# A nanobody interface on the helices of an archaeal DNA-binding protein

The site on this archaeal DNA-binding protein poses a problem of mixed chemistry. Its helices present acidic, basic and hydrophobic side chains close together, so a binder must cover nonpolar surface without leaving neighboring charges stripped of water and unpaired. All structures and effects on binding described here are modeled estimates that have not been tested by experiment.

Target sequence: MDYKDLATKWFNKANNDLIAGKYILTMPDPPADIICFHSQQSVEKYLKGFLAFHKLEIPRTHELEELISRCEEIDSEFSELHEISSELSSYAVDVRYPMEGNYDVTIEEARRAIDIAGKIKIFVLNKLKLS

Starting nanobody (VHH): QVQLVETGGGLVQTGGSLRLSCKASGRTLDIYAMGWFRQAPGKERDFVAKIRWKSGDTTYADSVKGRFTISRDNASNMVYLLMNNLKPEDTAVYYCAARELLSLGNSELEKFQYWGQGTQVTVSS

In silico complex, binder last:
Amino acid sequence: MDYKDLATKWFNKANNDLIAGKYILTMPDPPADIICFHSQQSVEKYLKGFLAFHKLEIPRTHELEELISRCEEIDSEFSELHEISSELSSYAVDVRYPMEGNYDVTIEEARRAIDIAGKIKIFVLNKLKLS
Amino acid sequence: QVQLVETGGGLVQTGGSLRLSCKASGRTLDIYAMGWFRQAPGKERDFVAKIRWKSGDTTYADSVKGRFTISRDNASNMVYLLMNNLKPEDTAVYYCAARELLSLGNSELEKFQYWGQGTQVTVSS
């Protein structure tokens, strides 16, 4: 299996989530919770792609903290992601369930979530020299 | 954008002490670390000390360990450098610097994006 090809597939999916969040942000009265959801999905997939690139088993988890801890074993600078990933998770509660949705998510938090995801994209791709 | 302003430089005798202050303003939400660098005449800008903004963890250049102390006050967006037992070799322009989360670069100097104007510290014999 070509692990660089597998990682690229993860990164393409991750970028699609980021693009989707950015486009939704341009809507009148944009659904901030959906933007935050896509932002977290983007980060999750970038981290999974990093693991795939290094030929590691990809955990079947949605928890960013677990993925970051795995990435830290390869590159200790991933420890920098813990704080902003925790912040992102606080915005991006699982929106698949209406009674669990974060109805109080603001547009400012959605812009922040996109910014976090964009920074992590650049960080991951730079570490792999795929910019 | 982050703006940094240093104060507290000046002339001091060998063995003396000096305290530098740096105020950060603007978009400070994503500051990961703040630090001090110095540049002596004809030399490269060298790392002195840094402090992780949230955790408070500190790192020092070997040449200043035990003599200099970096600290911060998150509420006021201030960082300080207390310099004790100053030597003529400490004479330099001291720069406050700020580093954002996930900054790119191969060295401490490259990772810091925001810089103050510098403050002169002169240690006389």

Residues are numbered sequentially along each chain, without an antibody numbering scheme. Each trial is compared with the working design, the best one up to that point.

## CDR3 and the surface around target E80

In the first trial, K111R underperforms in silico. The nanobody's K111 forms a salt bridge with target E77, whereas the arginine variant cannot be placed reliably on the target. Since the charge is retained, the broader guanidinium group may be the difficulty.

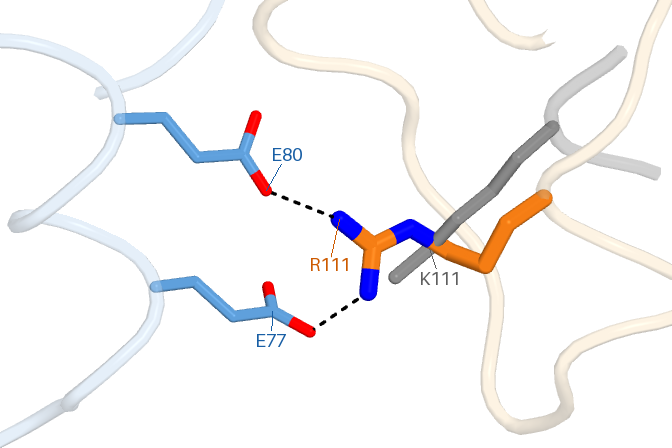
K111R near target E77 and E80, with the old side chain in gray, the new one in orange and target residues in blue. The close-ups each come from a single predicted structure, whose polar contacts are dashed; the text counts only contacts that most of the models share.

R99N is predicted to bind far more weakly. R99 pairs with target E80, and with asparagine the model settles on no dependable complex. A short, neutral amide probably cannot replace a long cation opposite this carboxylate.

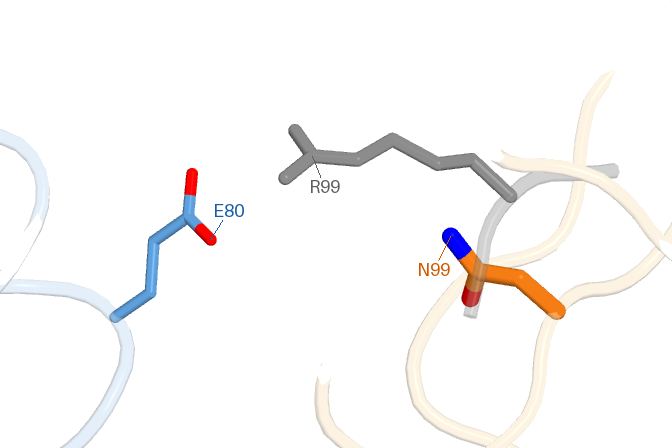
R99N with target E80.

L102F also comes out far behind in the prediction. L102 makes a backbone hydrogen bond to target E80 and nestles among target E80, L81, I84, K119, I120 and F123. The phenylalanine variant has no trustworthy binding mode, which suggests that a rigid ring fits this largely nonpolar recess poorly.

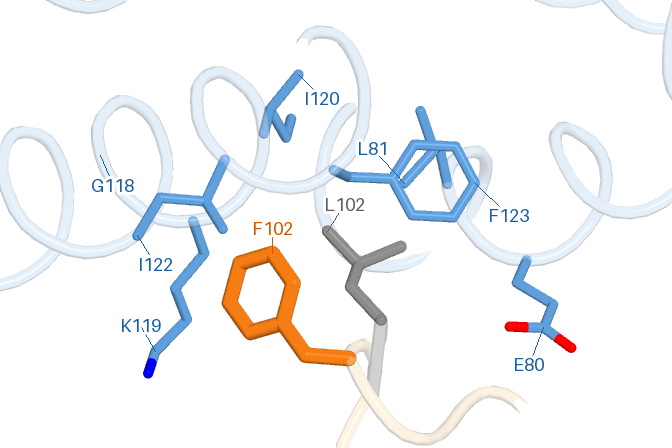
L102F among target E80, L81, K119, I120, F123 and their neighbors.

E100D underperforms by a wide margin in silico. E100 only grazes target K119, yet shortening it by a methylene leaves the docking uncertain. So slight a contact does not explain the result.

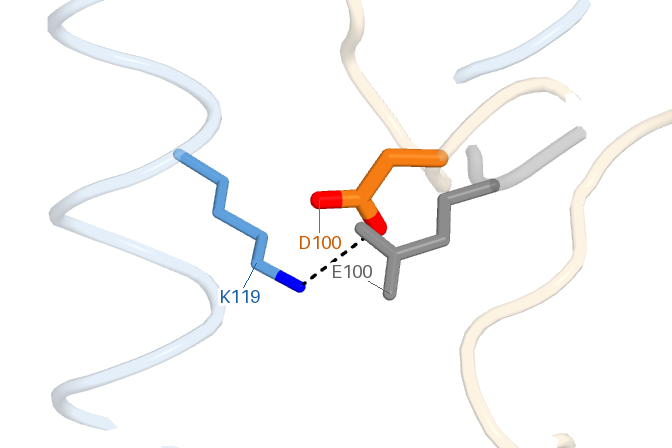
E100D with target K119.

With R99K, predicted binding is essentially unchanged. Lysine preserves the salt bridge to target E80. Taken with R99N, this suggests that position 99 needs reach and positive charge, which either residue can supply. The working design remains the starting sequence.

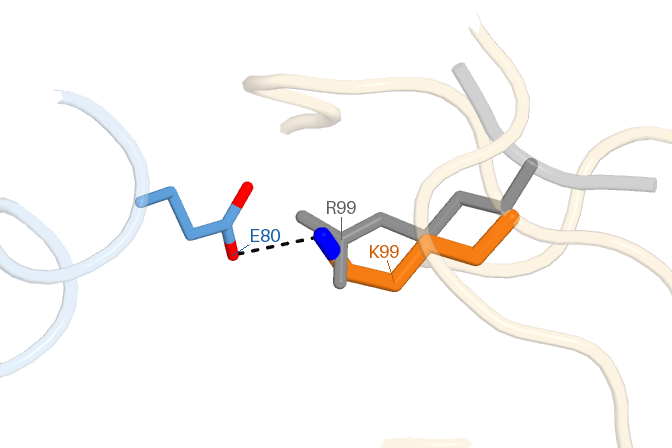
R99K with target E80.

## CDR1 and CDR2 along the charged flanks

I31D outperforms the starting design in silico and is carried forward. The nanobody's I31 has no persistent contact, while aspartate forms salt bridges with target R112 and K119, although it lies near the like charge of target D115. Neighboring D30 gives up both its own bridge to R112 and its proximity to D115, and nanobody Y32 leaves target E80. Position 31 appears to be the better place from which to present an acid to this basic patch.

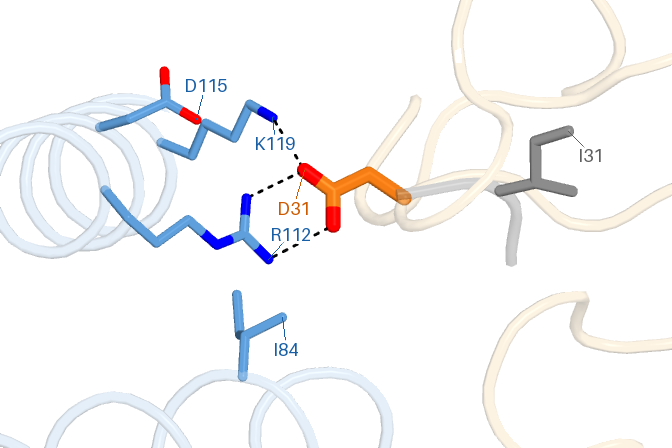
I31D with target I84, R112, D115 and K119.

R52K, in CDR2, is predicted to bind much more weakly. R52 forms a salt bridge with target E83, and the lysine variant yields no credible arrangement of the two proteins. Retaining the charge is evidently insufficient, perhaps because lysine lacks arginine's flat, hydrogen-bonding end group.

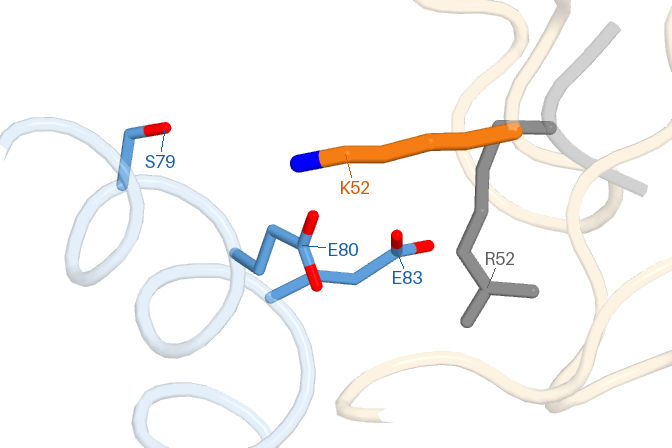
R52K with target S79, E80 and E83.

For S55V, the prediction puts the variant far behind. Serine only brushes target E83, whereas valine rests against it. Nanobody K54 gains a salt bridge to E83, but R52 loses its own, and a bridge that nanobody E100 now makes with target K119 also breaks. A branched, nonpolar group beside the carboxylate may disturb the surrounding polar network.

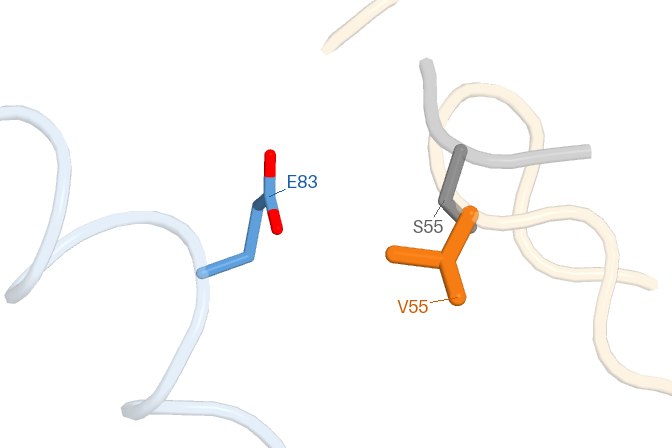
S55V with target E83.

## The hydrophobic recess and the loops around it

L102M underperforms the working design in silico. Methionine keeps the backbone hydrogen bond to target E80 and the packing against L81, K119 and F123. It trades packing on E80 for target I84 and I120, while nanobody R52 adds packing on target E83. The wider reach brings no benefit, possibly because a flexible chain costs more to immobilize than leucine.

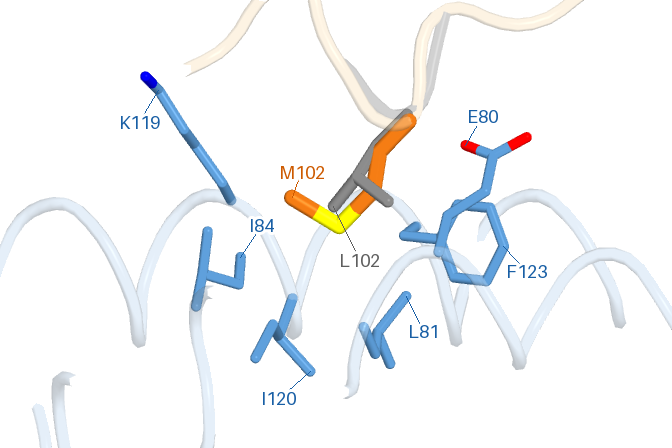
L102M among target E80, L81, I84, K119, I120 and F123.

The pair R52K/N106T comes out far behind in the prediction. The R52 bridge to target E83 is replaced, N106 in CDR3 has no lasting contact to lose, and the resulting complex is too uncertain to interpret. R52K alone fares similarly, so threonine offers no evident rescue.

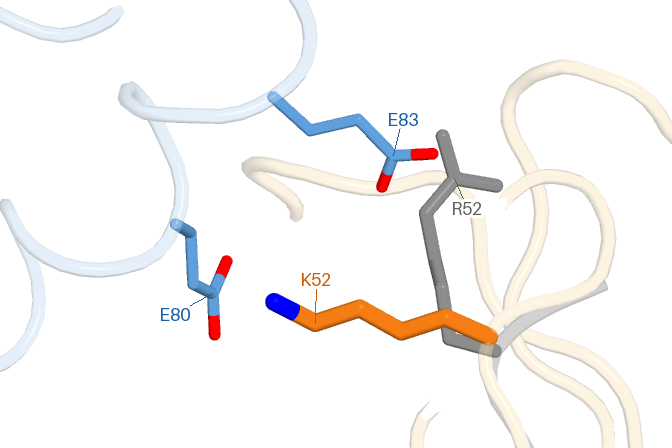
R52K with target E80 and E83.

A33V/K54R is predicted to bind far more tightly, and both substitutions enter the working design. Neither alanine nor valine at CDR1 position 33 touches the target consistently. Like the lysine it replaces, R54 lies against target E83 and forms a salt bridge with E87, though it also approaches the positive target R112. Elsewhere, nanobody L101 gains packing on target E80, and E100 loses its bridge to K119. These changes do not readily explain so large a gain. Valine might steady the loops and arginine might pair better with E87, but neither substitution is tested alone.

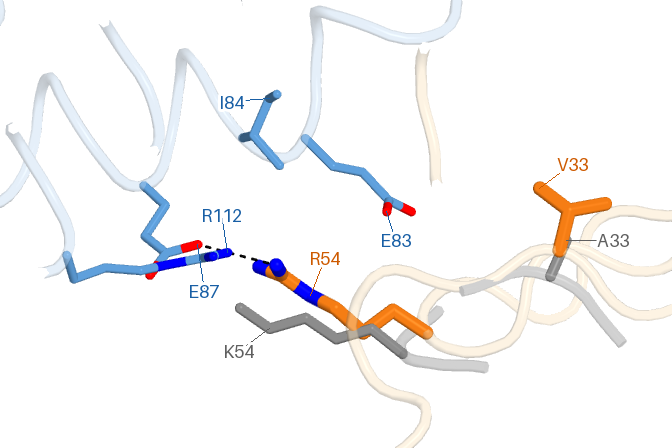
K54R and A33V with target E83, I84, E87 and R112.

N106R comes out level in the prediction and is not adopted. Neither side chain engages the target steadily, so the added charge presumably finds no partner.

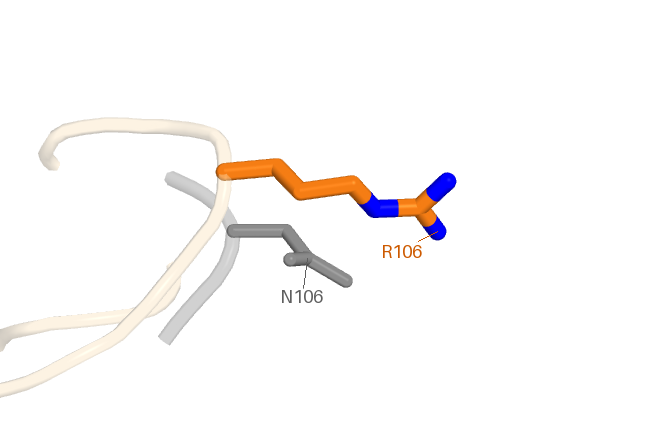
N106R, with no target residue close enough to be drawn.

R54H/S55T underperforms markedly in silico. Histidine still lies against target E83 and avoids the like charge of R112, but it loses the salt bridge to E87. S55, which in this working design hydrogen-bonds to E83 through both backbone and side chain, becomes a threonine that merely packs there. Either loss could matter, although the result echoes S55V, another β-branched replacement.

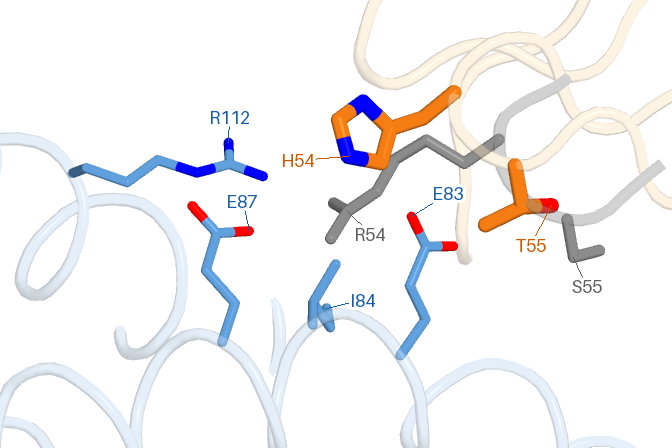
R54H and S55T with target E83, I84, E87 and R112.

L102V is predicted to bind far more weakly. Leucine holds its backbone bond to target E80 and its packing in the recess, while valine gives no well-defined complex and is probably too short to fill the space. With larger, more flexible and smaller replacements all trailing, leucine's particular shape appears to matter.

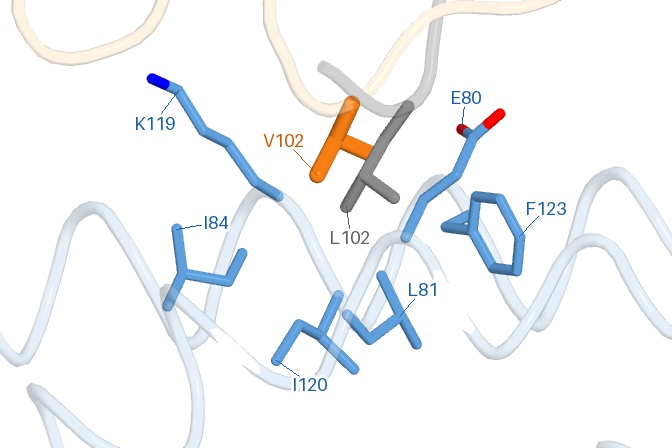
L102V among target E80, L81, I84, K119, I120 and F123.

## CDR2 along the acidic helix

R52Q comes out ahead in the prediction and joins the working design. Arginine packs and pairs with target E83, whereas glutamine hydrogen-bonds to target S79 and lies against E80. Nanobody S55 exchanges its backbone bond to E83 for packing, and D31 no longer sits close to target D115. Position 52 therefore seems not to require a charge. Arginine and glutamine both end in planar hydrogen-bonding groups, which may be what lysine lacks, although R52K was tried in an earlier background.

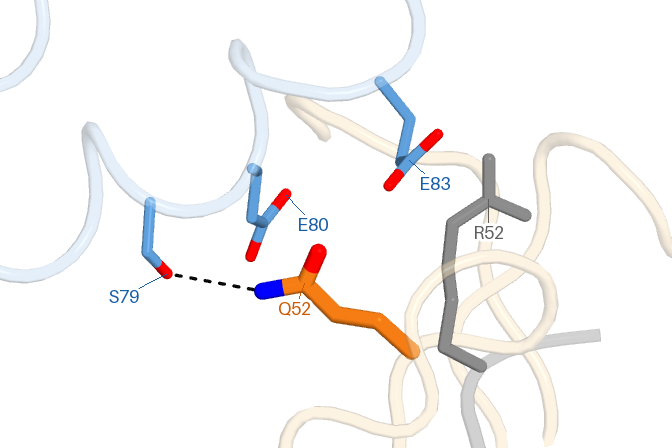
R52Q with target S79, E80 and E83.

R54S underperforms in silico. Serine hydrogen-bonds to target E83 and removes the like charge near R112, but forfeits the packing on E83 and the bridge to E87. Nanobody Q52 also loses its contacts with target S79 and E80. A long cation here plausibly helps to hold all of CDR2 in place.

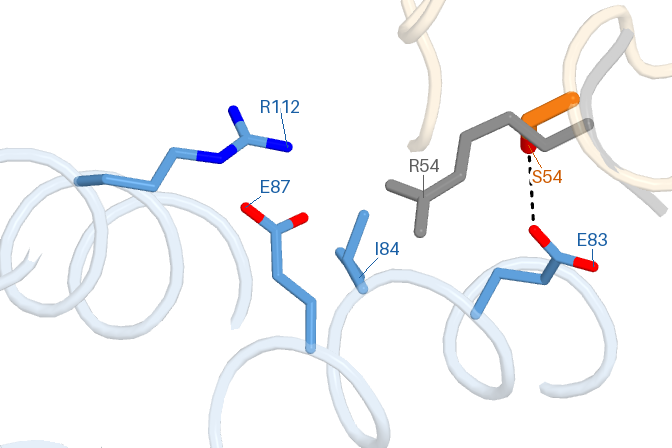
R54S with target E83, I84, E87 and R112.

## The assembled interface

The best design overall carries I31D/A33V/R52Q/K54R. It is predicted to bind far more tightly than the starting nanobody, and its interface is modeled with confidence.

Final sequence: QVQLVETGGGLVQTGGSLRLSCKASGRTLDDYVMGWFRQAPGKERDFVAKIQWRSGDTTYADSVKGRFTISRDNASNMVYLLMNNLKPEDTAVYYCAARELLSLGNSELEKFQYWGQGTQVTVSS

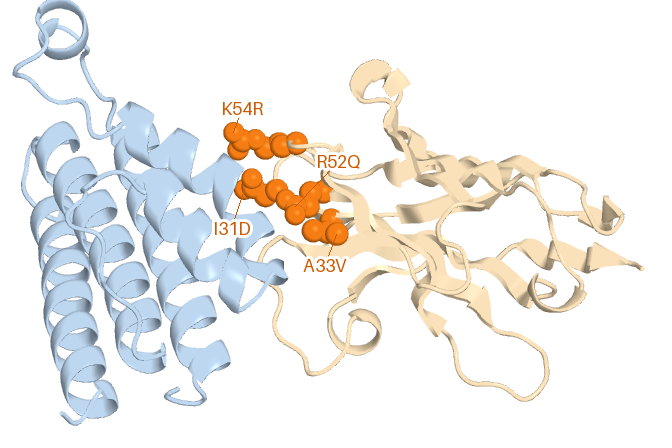
The final complex, with the target in pale blue, the nanobody in pale orange and side chains that differ from the start as orange spheres.

The predictions favor a leucine at nanobody position 102, its backbone bonded to target E80 and its side chain seated among L81, K119, I120 and F123. Nanobody L101 and L104 flank it, resting on target E80 and N126. Around this core they favor charges matched to the target: aspartate at 31 for R112, arginine or lysine at 99 for E80, lysine at 111 for E77, and a long cation at 54 for E87, best in the prediction as arginine accompanied by V33. In CDR2 they also favor glutamine at 52, which joins nanobody D57 in hydrogen-bonding to target S79, and a small serine at 55 beside target E83.

The models argue against phenylalanine, methionine or valine at 102, short neutral residues at 54 or 99, and β-branching at 55. They also disfavor K111R, E100D and R52K, each of which preserves charge. On this surface, the length and shape of a side chain appear to count as much as the charge it carries.